# Varying a nanobody against the tellurite resistance protein TerB

TerB is a tellurite resistance protein, and the target here came from Flavobacterium. The sequence used may cover just one domain of it.

Target sequence: MNTYEEKLSLLTEMIAFAKIDGQIHDREFRFLAVVAQQLKVEPEIFESLFNQPAEKVVMKSEHQRILQFYRLALLMQADGVLHDNEQVAIREMGINMGLSPFAMKSVLVEMQRSPTGMIDPDMLLALFRAQQN

The binding site was a mostly helical surface toward the target's C-terminal end, and the binder was a nanobody (VHH) of 116 residues.

Starting design: QLQLVESGGGLVQAGGSLRLSCTASGSTYDAGWFRQGPGKEREFVAYIDADEGRTYYADSVKGRFTISRDNAKNTLYLQMNSLKSEDTAVYYCAALSVEPPTIAVWGKGTRVTVSS

In silico complex, binder last:
Amino acid sequence: MNTYEEKLSLLTEMIAFAKIDGQIHDREFRFLAVVAQQLKVEPEIFESLFNQPAEKVVMKSEHQRILQFYRLALLMQADGVLHDNEQVAIREMGINMGLSPFAMKSVLVEMQRSPTGMIDPDMLLALFRAQQN
Amino acid sequence: QLQLVESGGGLVQAGGSLRLSCTASGSTYDAGWFRQGPGKEREFVAYIDADEGRTYYADSVKGRFTISRDNAKNTLYLQMNSLKSEDTAVYYCAALSVEPPTIAVWGKGTRVTVSS
């Protein structure tokens, strides 16, 4: 799946994204901590990333880049208010990962329609597949 | 059924300019330009969001290309300045339909050749 370098890079990216509008909210921090735990990154290493960002590493797998986009989208919703800076940043980050702008828009629209803000993993992948023409 | 038709492609000298147009048969939301160079995969060029008209560009074209649209004419534009030989490609316009399902519809493309 992800290399250890990729795991640290993606967490660093998420921390930077969470800080884009100022302070990290408790909900955002808890989400970041859950992601770090799922990736099996040690708590001390995770905490160090707040002051010592890891080197940026582009994930080789498109599937992993899609999952990272979705993590960023969930993080954006965690603060409860959609800010223009976050919406611009998430789109630029996805474009830089080589993701379809149309697929990303479709995912964000479906997340807003969802009562929980979440979508089925199969729907996530299907939305990207639909735009791969 | 939404249809998109590109125009404005052609042969141009390096350093020159060209304006591409894309006329839609109906209303669209987000729209963009993509390109496919000889022997290359299709790549993102420029994108305009339906909300507030925000624009996004590939790093390779920033500062040289400008995407714009005229919603009254259902037309998307790409102004290409300071053209380089690496800009040689078939340029495709794509847009999200206002009608479900909300997936991108693609034009047939217009060829741009930049000669040195």

Residues are numbered sequentially along each chain, not by an antibody scheme. All structures and binding outcomes were computed by a prediction model, and none was measured in the lab.

At the start, the binder's Phe34, Tyr47, Ala94, Leu96 and Ala104 gathered around target Phe102. Binder Asp30, Asp49 and Asp51 made salt bridges with a basic patch formed by target Arg91 and Lys105, while binder Tyr56 lay across target Val88, Arg91, Glu92 and Ile95.

## Aspartate 51 to threonine, leucine 96 to phenylalanine

Per the model, changing aspartate 51 to threonine and leucine 96 to phenylalanine moved binding downward from the starting design. Asp51 had paired with target Lys105, and Leu96 had rested against target Phe102 and Lys105. The variant could not be placed reliably. Either the missing charge or the bulkier ring may have been responsible.

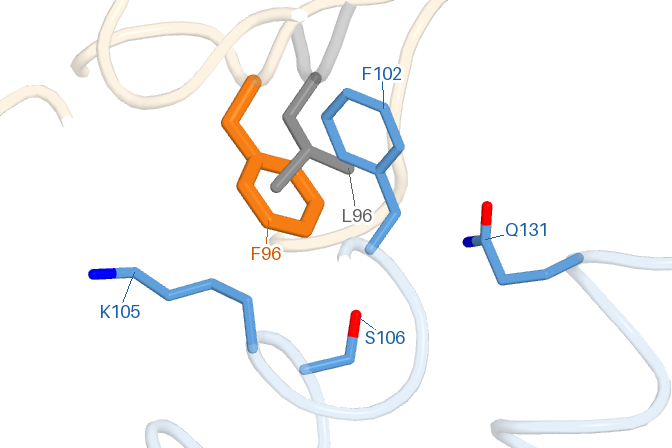
Leucine 96 to phenylalanine, with the old side chain in gray, the new one in orange, and target Phe102, Lys105, Ser106 and Gln131 in blue. Here and below, any dashes link polar atoms that lie close in one sampled model; the text follows the consensus of the predictions, so the two can differ.

## Tyrosine 47 to threonine, leucine 96 to valine

The variant with tyrosine 47 to threonine and leucine 96 to valine was a far worse predicted binder than the start. Tyr47 had hydrogen-bonded to target Arg91 and covered target Pro101 and Phe102. Both replacements were shorter and may have left Phe102 poorly enclosed, but there was no dependable complex to check.

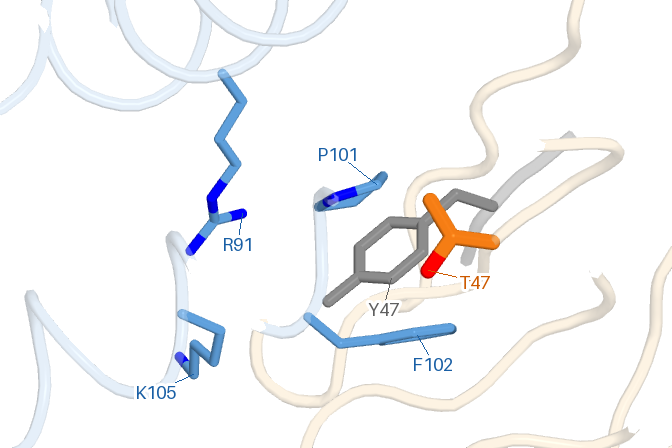
Tyrosine 47 to threonine, beside target Arg91, Pro101, Phe102 and Lys105.

## Tyrosine 47 to valine, alanine 95 to methionine

Changing tyrosine 47 to valine and alanine 95 to methionine yielded a binder expected to grip about as firmly as the start. Val47 still touched target Phe102 but lost Arg91 and Pro101, while Met95, like the alanine, only grazed Phe102. A new backbone hydrogen bond from binder Val98 to target Arg113 may have offset the losses. The starting design remained the best so far.

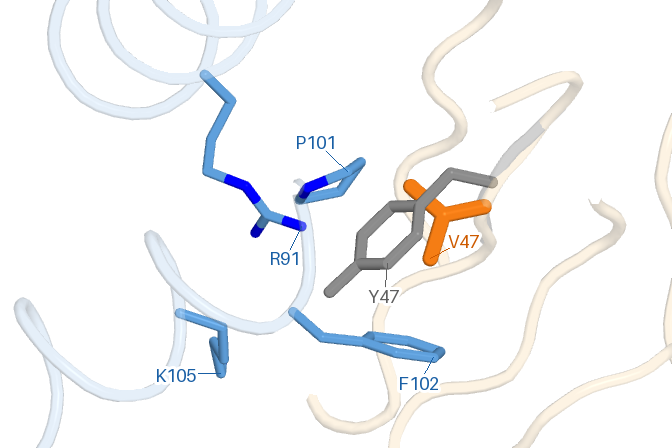
Tyrosine 47 to valine, with target Arg91, Pro101, Phe102 and Lys105.

## Tyrosine 47 to asparagine

After tyrosine 47 to asparagine alone, modelled binding fell below that of the start. The model settled on no clear arrangement for the pair. A small polar amide was plausibly a poor substitute for a ring against the nonpolar faces of target Pro101 and Phe102.

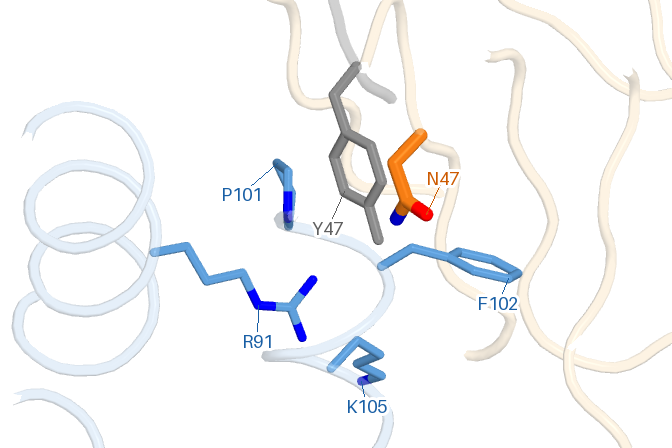
Tyrosine 47 to asparagine, near target Arg91, Pro101, Phe102 and Lys105.

## Aspartate 30 to alanine, tyrosine 47 to phenylalanine, tyrosine 56 to aspartate

The variant combining aspartate 30 to alanine, tyrosine 47 to phenylalanine and tyrosine 56 to aspartate was predicted to bind far worse than the start. It removed a charge that had paired with target Arg91 and Lys105, and a hydroxyl that had bonded to Arg91. It also put an acid where a ring had lain on target Glu92, inviting repulsion. Its position on the target was uncertain, and no single change could be blamed.

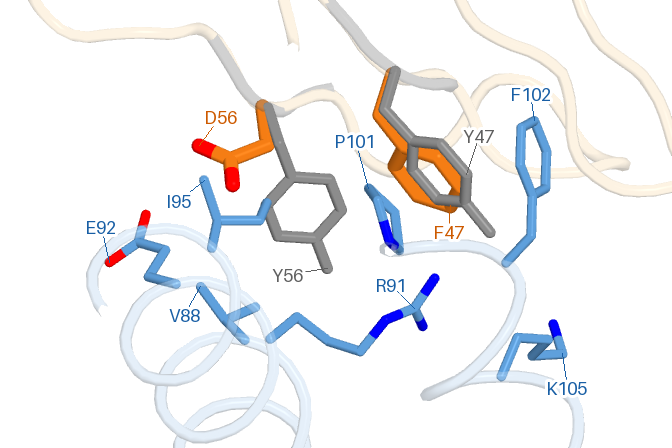
Tyrosine 47 to phenylalanine and tyrosine 56 to aspartate, laid onto the earlier design's pose, with target residues including Arg91, Glu92, Ile95 and Phe102.

## Tyrosine 47 to leucine, glutamate 52 to isoleucine

Changing tyrosine 47 to leucine and glutamate 52 to isoleucine gave a binder predicted to grip more firmly than the start. Leu47 kept the packing on target Pro101 and Phe102 without the bond to Arg91. Glu52 had sat close to another negative charge, target Asp84, whereas Ile52 made no consistent contact.

Relief of that repulsion may have outweighed the loss of the salt bridges from binder Asp30 and Asp49 to target Lys105. Both changes were carried forward.

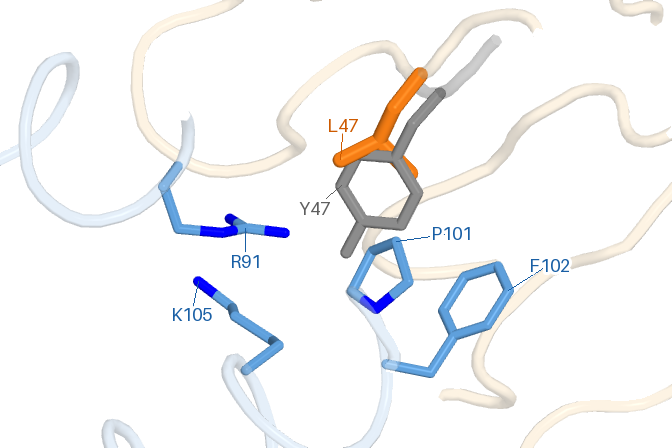
Tyrosine 47 to leucine, beside target Arg91, Pro101, Phe102 and Lys105.

## Leucine 47 to tyrosine, isoleucine 52 to leucine, leucine 96 to tyrosine

With leucine 47 back to tyrosine, isoleucine 52 to leucine and leucine 96 to tyrosine, computed binding rose above the best design so far. Tyr47 packed as the leucine had, and Leu52 reached target Gln87 and Arg91. Tyr96 kept its predecessor's packing and added hydrogen bonds to target Ser106, Gln131 and the backbone of Phe102.

Binder Asp30 and Asp49 regained their bridges to target Lys105, although Asp30 lost its bridge to target Arg91. The credit could not be divided here, and all three changes were kept.

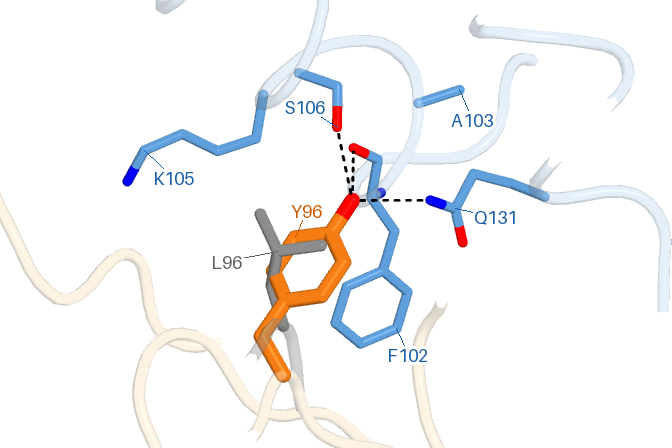
Leucine 96 to tyrosine, among target Phe102, Ala103, Lys105, Ser106 and Gln131.

## Tyrosine 47 to valine

The tyrosine 47 to valine variant was a far worse predicted binder than this new best design. Val47 still met target Pro101 and Phe102, but contacts fell away elsewhere: binder Tyr56 left target Val88, binder Pro100 left target Lys105, and binder Tyr96 lost its bond to target Gln131. Valine had been tolerated earlier alongside Met95, so its cost seemed to depend on the surrounding sequence.

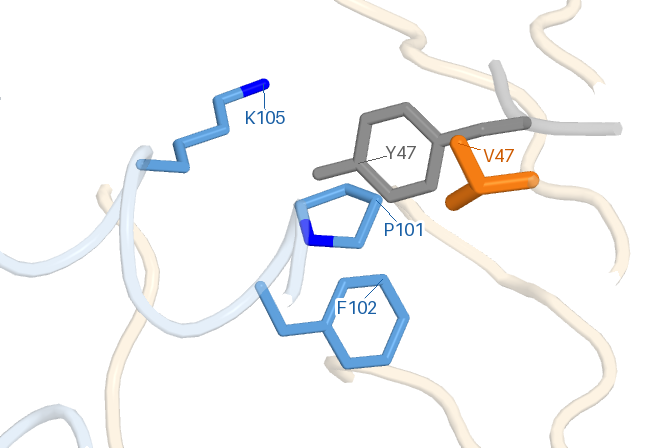
Tyrosine 47 to valine, against target Pro101, Phe102 and Lys105.

## Alanine 50 to aspartate, leucine 52 to isoleucine, alanine 104 to valine

Changing alanine 50 to aspartate, leucine 52 to isoleucine and alanine 104 to valine yielded a far weaker modelled grip than the best design so far. Asp50 found no steady partner, while Ile52 kept the leucine's contacts and added target Val88. Val104 touched target Phe102 and Gln131 but lacked alanine's backbone hydrogen bond to Gln131, and binder Tyr96 lost its bond there too. Crowding near Gln131 was one possible cause.

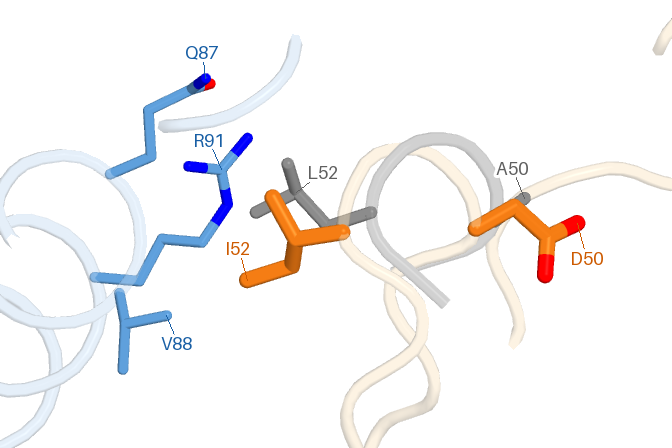
Leucine 52 to isoleucine and alanine 50 to aspartate, with target Gln87, Val88 and Arg91.

## Arginine 54 to valine, proline 100 to glycine, threonine 102 to asparagine

Per the model, arginine 54 to valine, proline 100 to glycine and threonine 102 to asparagine together lowered binding relative to the best design so far. Val54 lost the arginine's contact with target Val88. Pro100 had packed against target Lys105 and Ser106 and made a backbone hydrogen bond to target Arg113, and glycine kept none of this.

Asn102 traded a backbone bond to target Gln131 for hydrogen bonds to target Ser106 and Glu110 and packing on Ser106 and Val109. These gains apparently did not cover the losses.

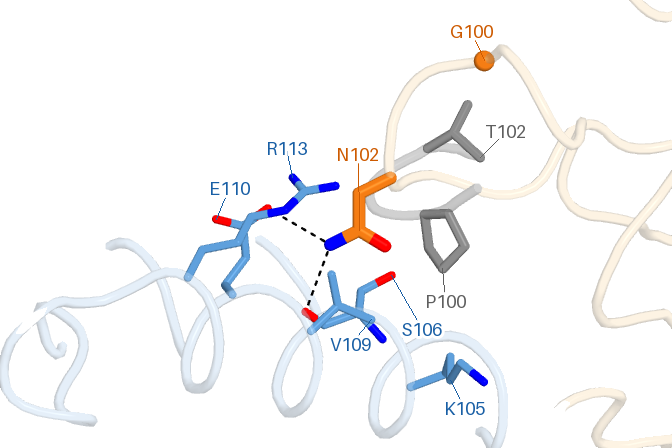
Threonine 102 to asparagine and proline 100 to glycine, with target Lys105, Ser106, Val109, Glu110 and Arg113.

## Proline 100 to lysine

The proline 100 to lysine variant was computed to be a far worse binder than the best design so far. Lys100 held none of the proline's contacts, and the binder's neighboring Pro101 came away from target Glu110. Proline's rigid ring may have kept this loop in shape, and a positive charge would also be unwelcome near target Lys105 and Arg113.

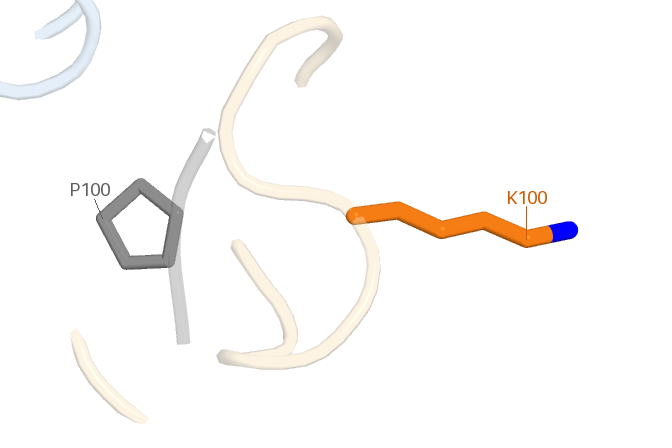
Proline 100 to lysine, with the old binder laid onto the new pose and no target residue near enough to draw.

## Aspartate 30 to phenylalanine, tyrosine 56 to asparagine

Changing aspartate 30 to phenylalanine and tyrosine 56 to asparagine produced a binder expected to hold far less firmly than the best design so far. Asp30 had formed a salt bridge with target Lys105, and Tyr56 had spanned the target helix from Val88 to Ile95. With both the charge and that ring gone, the model offered no trustworthy placement. Either loss could have mattered.

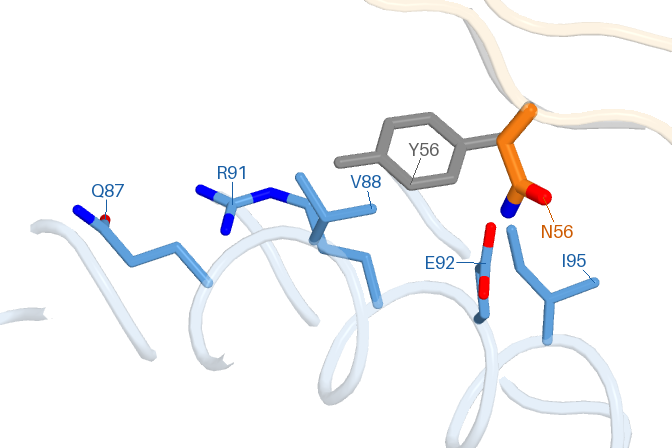
Tyrosine 56 to asparagine, laid onto the earlier design's pose, beside target Gln87, Val88, Arg91, Glu92 and Ile95.

## Proline 100 to methionine, alanine 104 to proline

After proline 100 to methionine and alanine 104 to proline, predicted binding dropped far below the best design so far. Met100, like glycine and lysine before it, made no lasting contact. Pro104 touched target Phe102 and Gln131 but lost the backbone hydrogen bond to Gln131, consistent with proline having no backbone NH to donate. Both changes may have disturbed the loop.

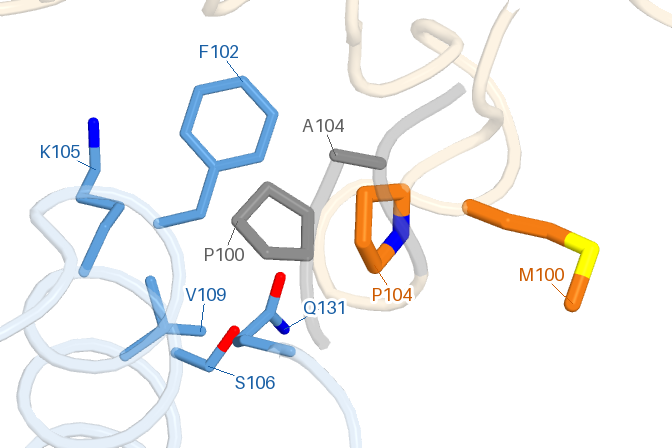
Alanine 104 to proline and proline 100 to methionine, with target Phe102, Lys105, Ser106, Val109 and Gln131.

## Tyrosine 96 to leucine

The variant returning tyrosine 96 to leucine was a better predicted binder than the best design so far, and the change was kept. Leu96 touched only target Phe102, giving up the tyrosine's hydrogen bonds and its packing on target Lys105. Meanwhile, binder Asp30 settled against target Phe102 and binder Asp49 against target Arg91. The contacts did not fully explain the gain, though leucine may simply have fitted the space more easily.

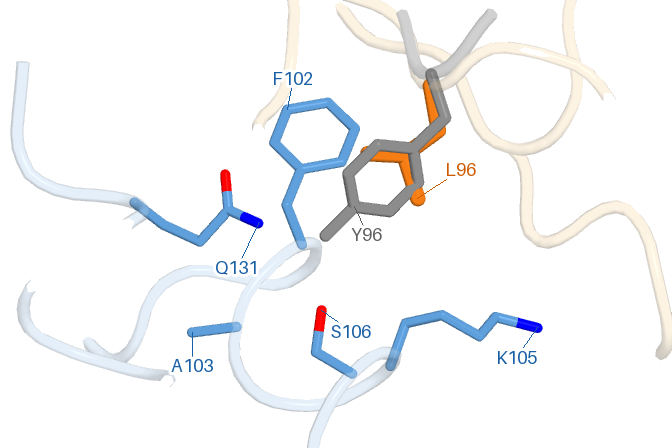
Tyrosine 96 to leucine, among target Phe102, Ala103, Lys105, Ser106 and Gln131.

## Aspartate 51 to glutamine, alanine 94 to glutamate, leucine 96 to methionine

Changing aspartate 51 to glutamine, alanine 94 to glutamate and leucine 96 to methionine gave a looser predicted grip than the updated best design. Gln51 lost the salt bridge to target Lys105, Glu94 set a charge against the nonpolar ring of target Phe102, and Met96 touched both residues. The backbone bonds from binder Thr102 and Ala104 to target Gln131 also disappeared. Any of the three changes could have contributed.

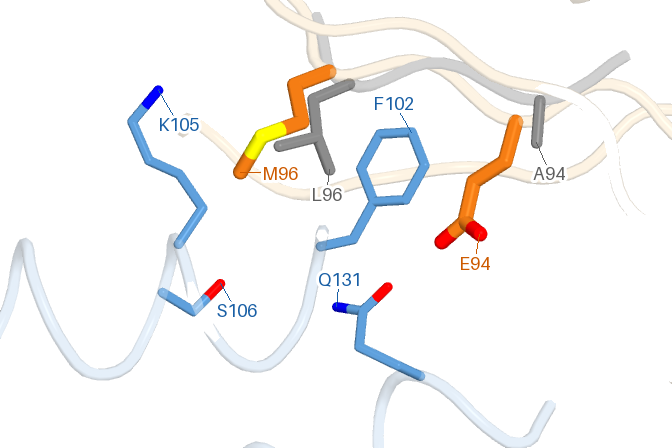
Leucine 96 to methionine and alanine 94 to glutamate, near target Phe102, Lys105, Ser106 and Gln131.

## Isoleucine 103 to glycine

In the model, isoleucine 103 to glycine sent binding far below the best design so far. Ile103 had leaned on target Ala130, whereas glycine only brushed target Gln131, and binder Thr102 lost its backbone bond to that residue. The isoleucine probably both supplied nonpolar contact and steadied the neighboring backbone.

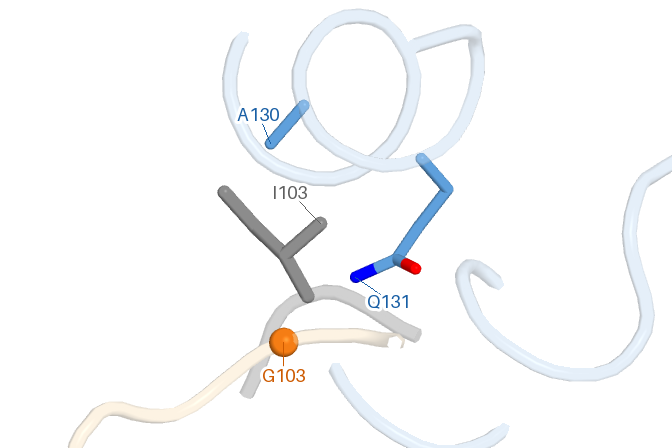
Isoleucine 103 to glycine, beside target Ala130 and Gln131.

## Tyrosine 56 to methionine

The tyrosine 56 to methionine variant was predicted to be a far worse binder than the best design so far. Tyr56 had covered target Arg91, Glu92 and Ile95, and without it the binder could not be docked with confidence. This time the position changed alone, suggesting that a flexible nonpolar chain could not stand in for the broad, flat ring.

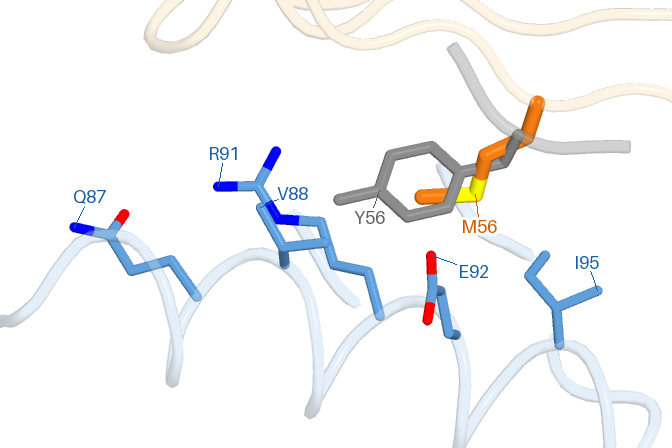
Tyrosine 56 to methionine, with target Gln87, Val88, Arg91, Glu92 and Ile95.

## Alanine 104 to leucine

Changing alanine 104 to leucine yielded a binder modelled to grip far less firmly than the best design so far. Like valine and proline, leucine touched target Phe102 and Gln131 but lost the backbone bond to Gln131. Binder Ile103 also left target Ala130, and binder Asp49 lost its bridge to target Lys105. The extra bulk probably held the backbone away from its partner.

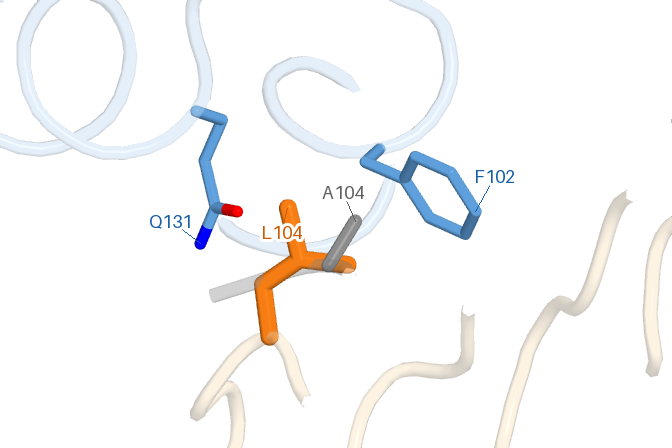
Alanine 104 to leucine, against target Phe102 and Gln131.

## The final design

The best design overall was the variant that returned tyrosine 96 to leucine.

Final sequence: QLQLVESGGGLVQAGGSLRLSCTASGSTYDAGWFRQGPGKEREFVAYIDADLGRTYYADSVKGRFTISRDNAKNTLYLQMNSLKSEDTAVYYCAALSVEPPTIAVWGKGTRVTVSS

It was predicted to bind far better than the start, with a confidently modelled interface. Because positions 47 and 96 had reverted, its only net change was glutamate 52 to leucine. The likely benefit was that an acid near target Asp84 gave way to a neutral side chain resting on target Gln87 and Arg91.

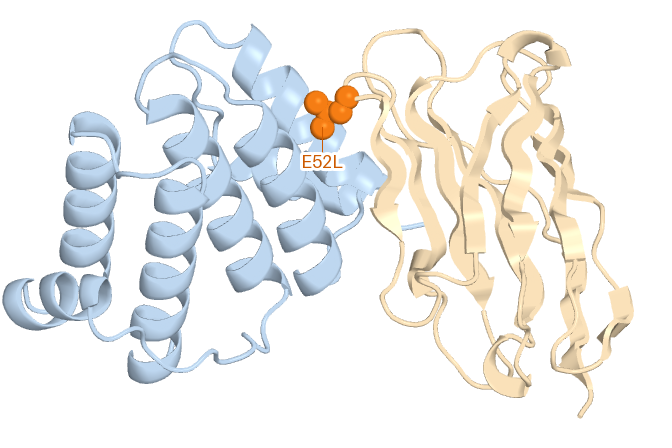
The whole final complex, with the target in pale blue, the binder in pale orange, and the side chain changed from glutamate 52 to leucine as orange spheres.

## What TerB wants from a binder

The predictions favored a nonpolar enclosure for target Pro101 and Phe102, built from binder Phe34, Phe44, Tyr47, Ala94, Leu96 and Ala104. Leucine beat tyrosine at binder position 96 despite making fewer contacts. Tyrosine was the safest choice at 47, although leucine and valine were each tolerated in one combination.

Around target Arg91 and Lys105, the favored design kept binder Asp30, Asp49 and Asp51, though none was varied alone. Acid was not welcome everywhere: binder position 52 did far better with leucine than with glutamate. Position 56 favored its tyrosine ring, and every variant replacing it fared far worse.

In the binder's long loop, the predictions favored a rigid Pro100, a nonpolar Ile103 against target Ala130, and a small Ala104 whose backbone could reach target Gln131. They argued against loosening that loop, adding bulk at 104, or placing like charges face to face.